A nanobody against an actinomycete RidA family protein

The site on this RidA family protein from Actinomycetes posed a problem of mixed chemistry. A helical face, where aliphatic side chains alternated with polar ones, lay beside an extended, proline-rich segment. A binder had to cover the nonpolar patches while finding partners for the polar groups it buried, since these give up hydrogen bonds to water.

Target sequence: MRAKFDHSGAPSPCQPLPPLPLGPYSPTVTAGGFVFVSAQAGVDPVTGEVPSGGFDQECKQAFVNLLQAVASAGASARDVVKATVLFSDAEDFPTVNAVFAEFFPDHPPARTAAVVQLMGDKRIAVDAIAVASGDATT

Starting nanobody (VHH): EVQLQASGGGLVQPGGSLRLSCAASGITSRGPPMSWYRQAPGKQREVVATILTDDITFYQDSVEGRFTISRDMAKNTVYLQMNSLKPEDTAVYFCNAVVNRGGMWIYWGQGTQVTVSS

Predicted complex (target, then binder):
Amino acid sequence: MRAKFDHSGAPSPCQPLPPLPLGPYSPTVTAGGFVFVSAQAGVDPVTGEVPSGGFDQECKQAFVNLLQAVASAGASARDVVKATVLFSDAEDFPTVNAVFAEFFPDHPPARTAAVVQLMGDKRIAVDAIAVASGDATT
Amino acid sequence: EVQLQASGGGLVQPGGSLRLSCAASGITSRGPPMSWYRQAPGKQREVVATILTDDITFYQDSVEGRFTISRDMAKNTVYLQMNSLKPEDTAVYFCNAVVNRGGMWIYWGQGTQVTVSS
């Protein structure tokens, strides 16, 4: 984290949205009219910790992180055309579906959903492809 | 220059209400994601609520049903309406925004103290 919180009343002006990439990849790539978003874990981006409240909260945090990344490229949830949801326990699928519907309430994207082994303690990772927001004429 | 100014904290009795405001300046994108975080004494900063570009909202489970995050686009201001306050809601509250400035950046406002005590 390049910026530090300051108790003197003057905020450090900015920092990259954590967590930073842990390897040779970009958080987002815009190309060919699309935004590609790297998989987002269900961790609080400020602390790097999974929020309390069980899988439901971890799942929601992953979608918050995903849509924050989409927004940083100038798009929104309605611009997402494909989502991939990877989760570690098949019994969590009903929760994944409920959360998915909450974050994509209107035109839900095409979706891949799969049960996989994830790195570390993570129980979910989500990525997305969105249409880039270059159409200012509408 | 992006700047966030949080306000509206104070001392309130249990069961009371407060409304926090976070006024943003220097943000050119429309409706950036914004969040409220809080930090209680001796605890790690934690997310309280988030409002996304499409006005989709997220709440920590301990505040859902009691707190409401909202946005006034004309004033470029985000609010946190806090009802049915409990002593465990006592914390310094901070707002932030996620902004594109040659990459994804998070900007923080100053904290505002909320104290719930009888």
């Amino acid at each position: 984290m390049r910026a530090k919180f300051d108790h003197s009343g003057a905020p450090s002006p900015c920092q990259p949205l954590p967590p930073l990439p842990l390897g040779p990849y970009s958080p987002t790539v815009t190309a060919g009219g699309f935004v590609f978003v790297s998989a987002q874990a269900g961790v609080d981006p400020v602390t790097g910790e999974v929020p309390s409240g069980g899988f439901d909260q971890e799942c929601k945090q992953a979608f918050v992180n995903l849509l924050q990344a989409v927004a940083s490229a100038g798009a929104s949830a309605r611009d997402v055309v494909k989502a991939t949801v990877l989760f570690s326990d098949a019994e969590d699928f009903p929760t994944v579906n409920a959360v998915f519907a909450e974050f994509f309430p209107d035109h839900p994207p095409a979706r891949t959903a799969a049960v996989v082994q994830l790195m570390g303690d993570k129980r979910i990772a989500v990525d997305a492809i969105a249409v880039a927001s270059g159409d200012a004429t509408t | 220059e992006v700047q966030l100014q949080a306000s509206g904290g104070g001392l309130v009795q249990p069961g009371g209400s407060l409304r926090l405001s976070c006024a943003a300046s220097g943000i050119t994108s429309r409706g950036p994601p914004m969040s409220w975080y809080r930090q209680a004494p001796g605890k790690q900063r934690e997310v309280v609520a988030t409002i996304l570009t499409d006005d989709i909202t997220f709440y920590q489970d301990s505040v859902e049903g009691r707190f409401t995050i909202s946005r006034d686009m004309a004033k470029n201001t985000v609010y946190l309406q806090m009802n049915s306050l409990k002593p465990e809601d006592t914390a310094v509250y901070f707002c932030n925004a996620v902004v594109n400035r040659g990459g994804m950046w998070i900007y923080w406002g100053q904290g505002t103290q909320v104290t719930v005590s009888s």

The structures and outcomes described here were all computed, and no affinity measurement supports them. Residues are numbered sequentially along each chain, not by an antibody scheme. Every substitution was in the nanobody, and each mutant was made from and compared with the current lead, initially the starting design.

Mutant 1. Y59W in CDR2 and N100D in CDR3 were together predicted to impair binding severely. The binder's Y59 had only grazed target Q57, while its N100 had rested against target S72 and hydrogen-bonded to that residue's backbone. The mutant had no reliable pose. Aspartate lacks asparagine's donor group and tryptophan adds bulk, but their effects could not be separated.

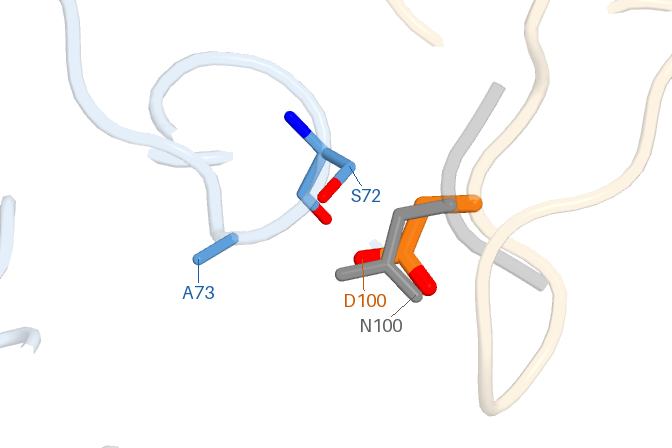
N100D near target S72 and A73, with the old side chain gray, the new one orange and target residues blue. Each close-up shows one of several predicted models, with close polar atoms joined by dashes; the text counts only contacts that most of the models share.

Mutant 2. T53K, in CDR2, was strongly disfavored by the calculation. Threonine had made only marginal contact with target A71 and S76, whereas lysine reached the backbone of target G74 and formed a hydrogen bond. This apparent gain left the outcome unexplained.

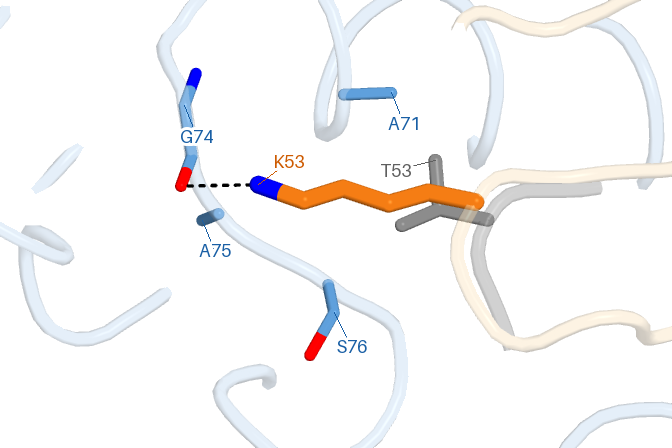
T53K with target A71, G74, A75 and S76.

Mutant 3. I106R, in CDR3, was predicted to strengthen binding. Isoleucine had paired its backbone with that of target Q15 and lain against target Q15 and L17. Arginine instead touched target P45, and the pose shifted. The binder's W105 gained target L17 and P18 and its N100 gained target A73, while hydrogen bonds from binder Y37 to target D44 and from binder M104 to target L17 disappeared. Any benefit may have come from the rearrangement as a whole. The mutant became the current lead.

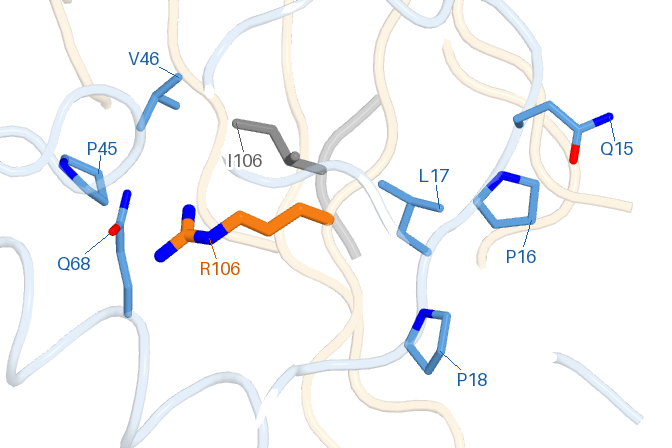
I106R among target residues including Q15, L17 and P45.

Mutant 4. With N100L, in CDR3, predicted binding was sharply reduced. Leucine still touched target S72 but lost asparagine's hydrogen bond to its backbone and the contact with target A73. Binder M104 recovered its backbone bond to target L17, while binder W105 left target L17 and P18. A nonpolar side chain may have suited this helix end poorly, although the wider changes blurred the cause.

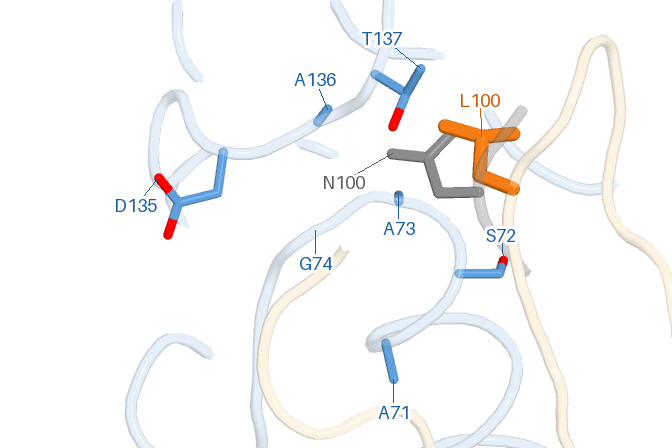
N100L near target A71, S72, A73 and G74.

Mutant 5. R106V, in CDR3, was predicted to improve binding. Valine gave up arginine's contact with target P45 but restored the backbone pairing with target Q15 and the packing against target Q15 and L17. Elsewhere, binder S35 gained a hydrogen bond to target Q68 and binder V47 met target P45, though binder N100 lost its hydrogen bond. Valine favors an extended backbone, as does isoleucine, so its smaller size may have allowed the better fit. This became the current lead.

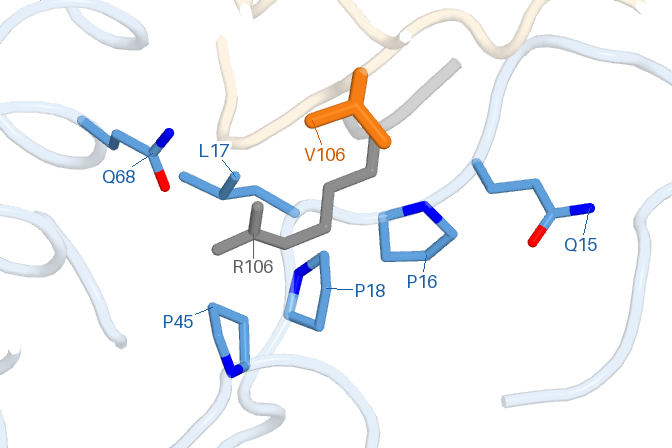
R106V with target residues including Q15, L17, P18 and P45.

Mutant 6. The CDR3 mutant V98H was less likely to bind, by the model. Valine had nestled among target L17, Q68, A71 and S72, and histidine retained only Q68. CDR2 gained contacts with target S76 and A77, but binder contacts with target P45, Q57 and E102 were lost. A flat, polar ring probably fitted this recess less well than a compact aliphatic group.

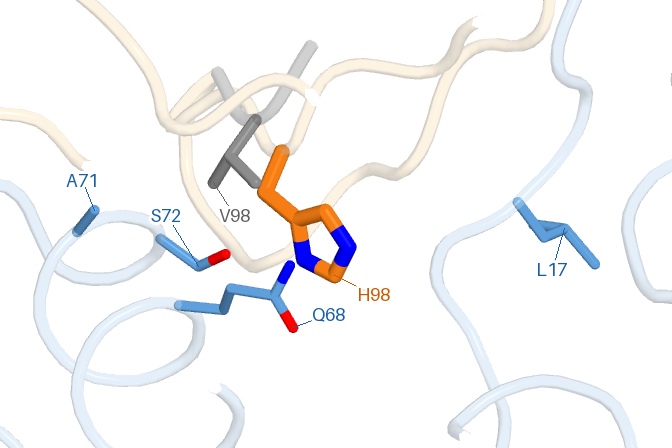
V98H with target L17, Q68, A71 and S72.

Mutant 7. S35L, in CDR1, was predicted to weaken binding greatly. The serine had hydrogen-bonded to target Q68, and with leucine no dependable pose emerged. The substitution removed a hydroxyl and added bulk, either of which could have been costly beside the glutamine's amide.

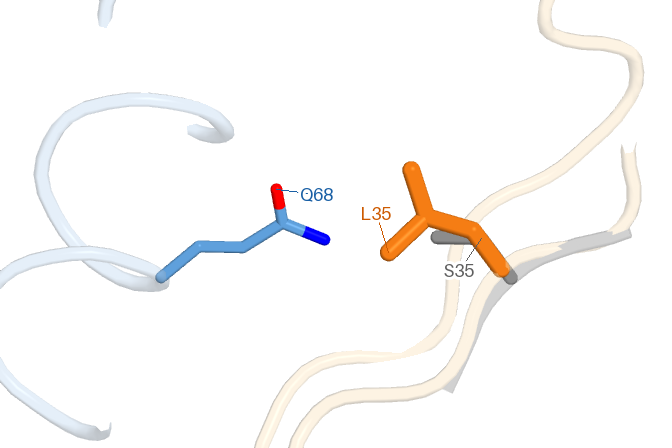
S35L, laid onto the earlier design's pose, beside target Q68.

Mutant 8. The calculation heavily disfavored D54E, in CDR2. The aspartate had formed a salt bridge with target R78 in the starting design, but in the current lead it only brushed target A77 and R78. Glutamate preserved the charge, yet the mutant could not be placed with confidence. Such faint contacts did not account for the loss.

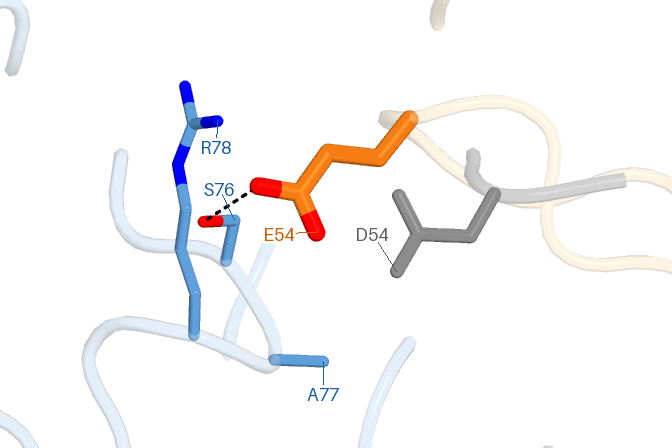
D54E near target S76, A77 and R78.

Mutant 9. R101M, in CDR3, left predicted binding essentially unchanged. Arginine had skimmed target C14 and S72, while methionine settled against C14. Neither the positive charge nor the new nonpolar contact seemed to matter much, and the current lead was kept.

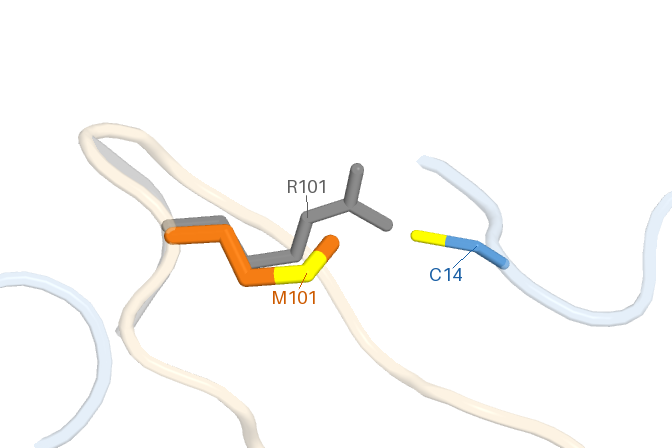
R101M beside target C14.

Mutant 10. R101F and M104E, both in CDR3, were together favored by the calculation. Phenylalanine made no persistent contact with the target. Glutamate kept methionine's backbone bond to target L17 and its packing on target L17, P27, T28 and S72, losing A69. It added hydrogen bonds to both the backbone and side chain of target T28. These were a plausible source of the gain, though this mutant alone could not apportion credit. Both substitutions entered the current lead.

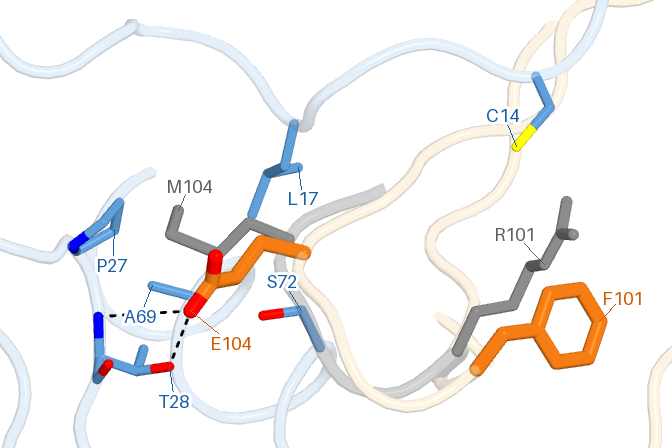
M104E and R101F with target C14, L17, P27, T28, A69 and S72.

Mutant 11. Predicted binding fell steeply with E104Q, in CDR3. Glutamate had been anchored at target L17 and T28, whereas the glutamine mutant gave no trustworthy pose. The two side chains are nearly the same shape, but an amide is neutral and replaces an acceptor oxygen with a donor. Target T28 therefore appeared to prefer a carboxylate.

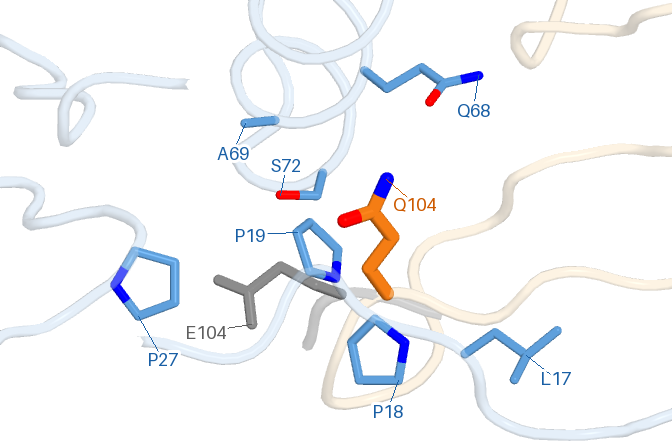
E104Q among target residues including L17, P27 and S72.

Mutant 12. Combining T50Q in CDR2 with N100Y in CDR3 made the nanobody far less likely to bind, by the model. Threonine had lain against target V64 and asparagine against target S72, and the mutant's placement was uncertain. Both replacements were larger and may have crowded the helix, but neither was tested alone.

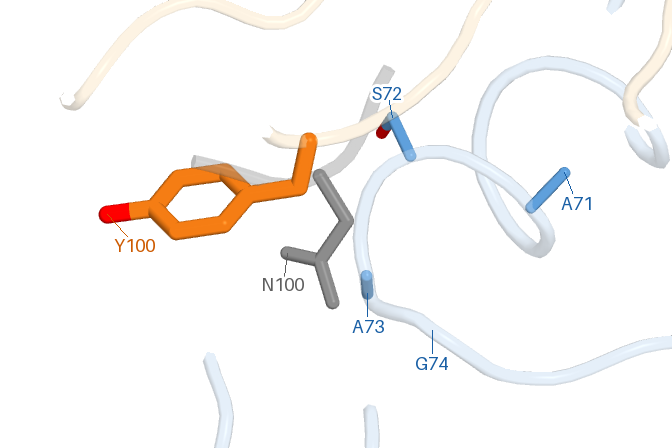
N100Y, laid onto the earlier design's pose, near target A71, S72, A73 and G74.

Mutant 13. D54V, in CDR2, was predicted to impair binding greatly. Aspartate had scarcely reached target A77, yet valine left the complex without a credible pose. Since glutamate had also fared badly, charge alone was not the explanation. Aspartate often stabilizes tight turns, and it may have served to shape the binder's own loop.

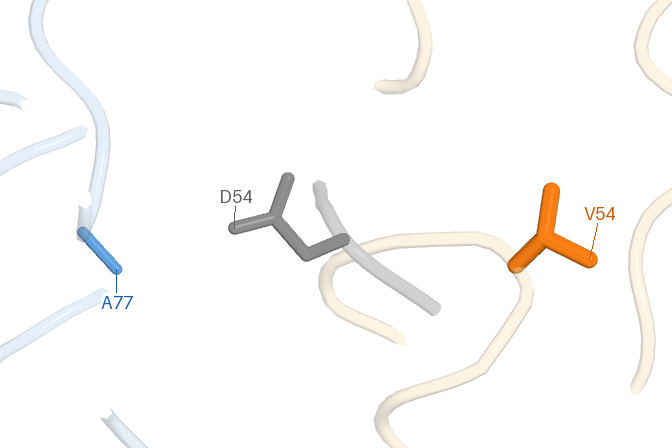
D54V, laid onto the earlier design's pose, near target A77.

Mutant 14. The CDR2 pair L52T and F58I was predicted to weaken binding drastically. Leucine had covered target L67 and F103, and phenylalanine had spanned target K60, Q61 and V64. No well-defined pose remained. Both substitutions reduced nonpolar surface and may have left the helical face poorly covered, though their separate costs were unknown.

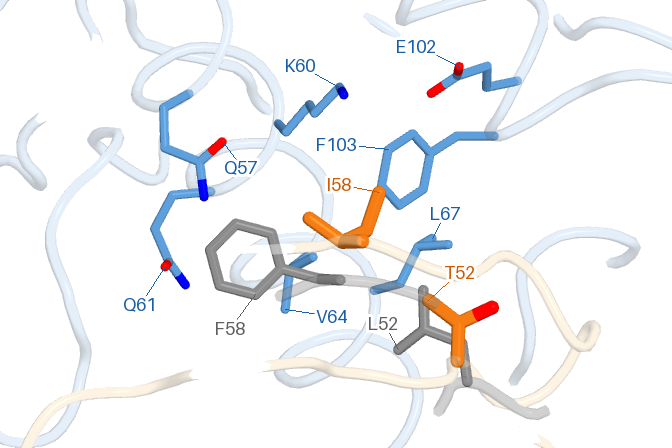
L52T and F58I with target residues including K60, Q61, V64, L67 and F103.

Mutant 15. E104M, which restored the original CDR3 methionine while keeping F101, was strongly disfavored by the calculation. The backbone bond to target L17 survived and contact with target A69 returned, but the hydrogen bonds to target T28 and the packing on P27 and T28 vanished. Binder S35 also lost its bond to target Q68, and new backbone bonds at target S72 and A77 did not compensate. R101F was thus insufficient by itself, and the earlier predicted gain depended on glutamate.

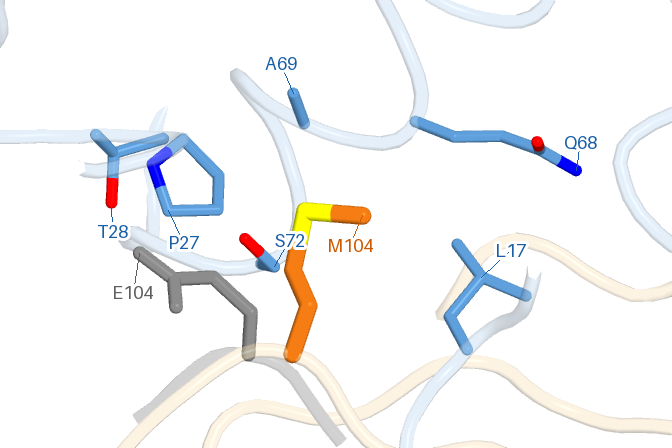
E104M with target L17, P27, T28, Q68, A69 and S72.

The best design was mutant 10, which differed from the start by R101F, M104E and I106V. It was predicted to bind far better than the starting nanobody, with a confidently modelled interface.

Final nanobody: EVQLQASGGGLVQPGGSLRLSCAASGITSRGPPMSWYRQAPGKQREVVATILTDDITFYQDSVEGRFTISRDMAKNTVYLQMNSLKPEDTAVYFCNAVVNFGGEWVYWGQGTQVTVSS

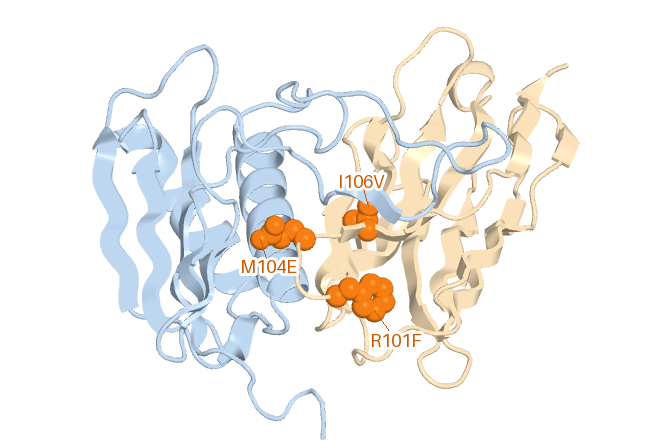
The final complex, with the target pale blue, the binder pale orange and side chains that differ from the start as orange spheres.

The predictions favored a binder that ran alongside the target's proline-rich segment, with binder residues 104, 106 and 108 pairing their backbones with target L17, Q15 and P13. The preferred side chains were glutamate at 104, facing target T28, and a small branched valine at 106, with aromatic W105 and Y107 lying along the segment. On the helical face, they favored compact binder residues: V98 in the recess by target A71, S35 as a hydrogen-bond partner for target Q68, and N100 against target S72. Binder L52 and F58 supplied nonpolar cover for target L67, F103 and V64, while position 101 appeared tolerant.

The calculations argued against a neutral side chain at binder position 104, added bulk at 35 or 98, leucine at 100, and shrinking 52 and 58 together. They also favored keeping binder T53 and D54, where sparse contact with the target did not mean freedom to substitute.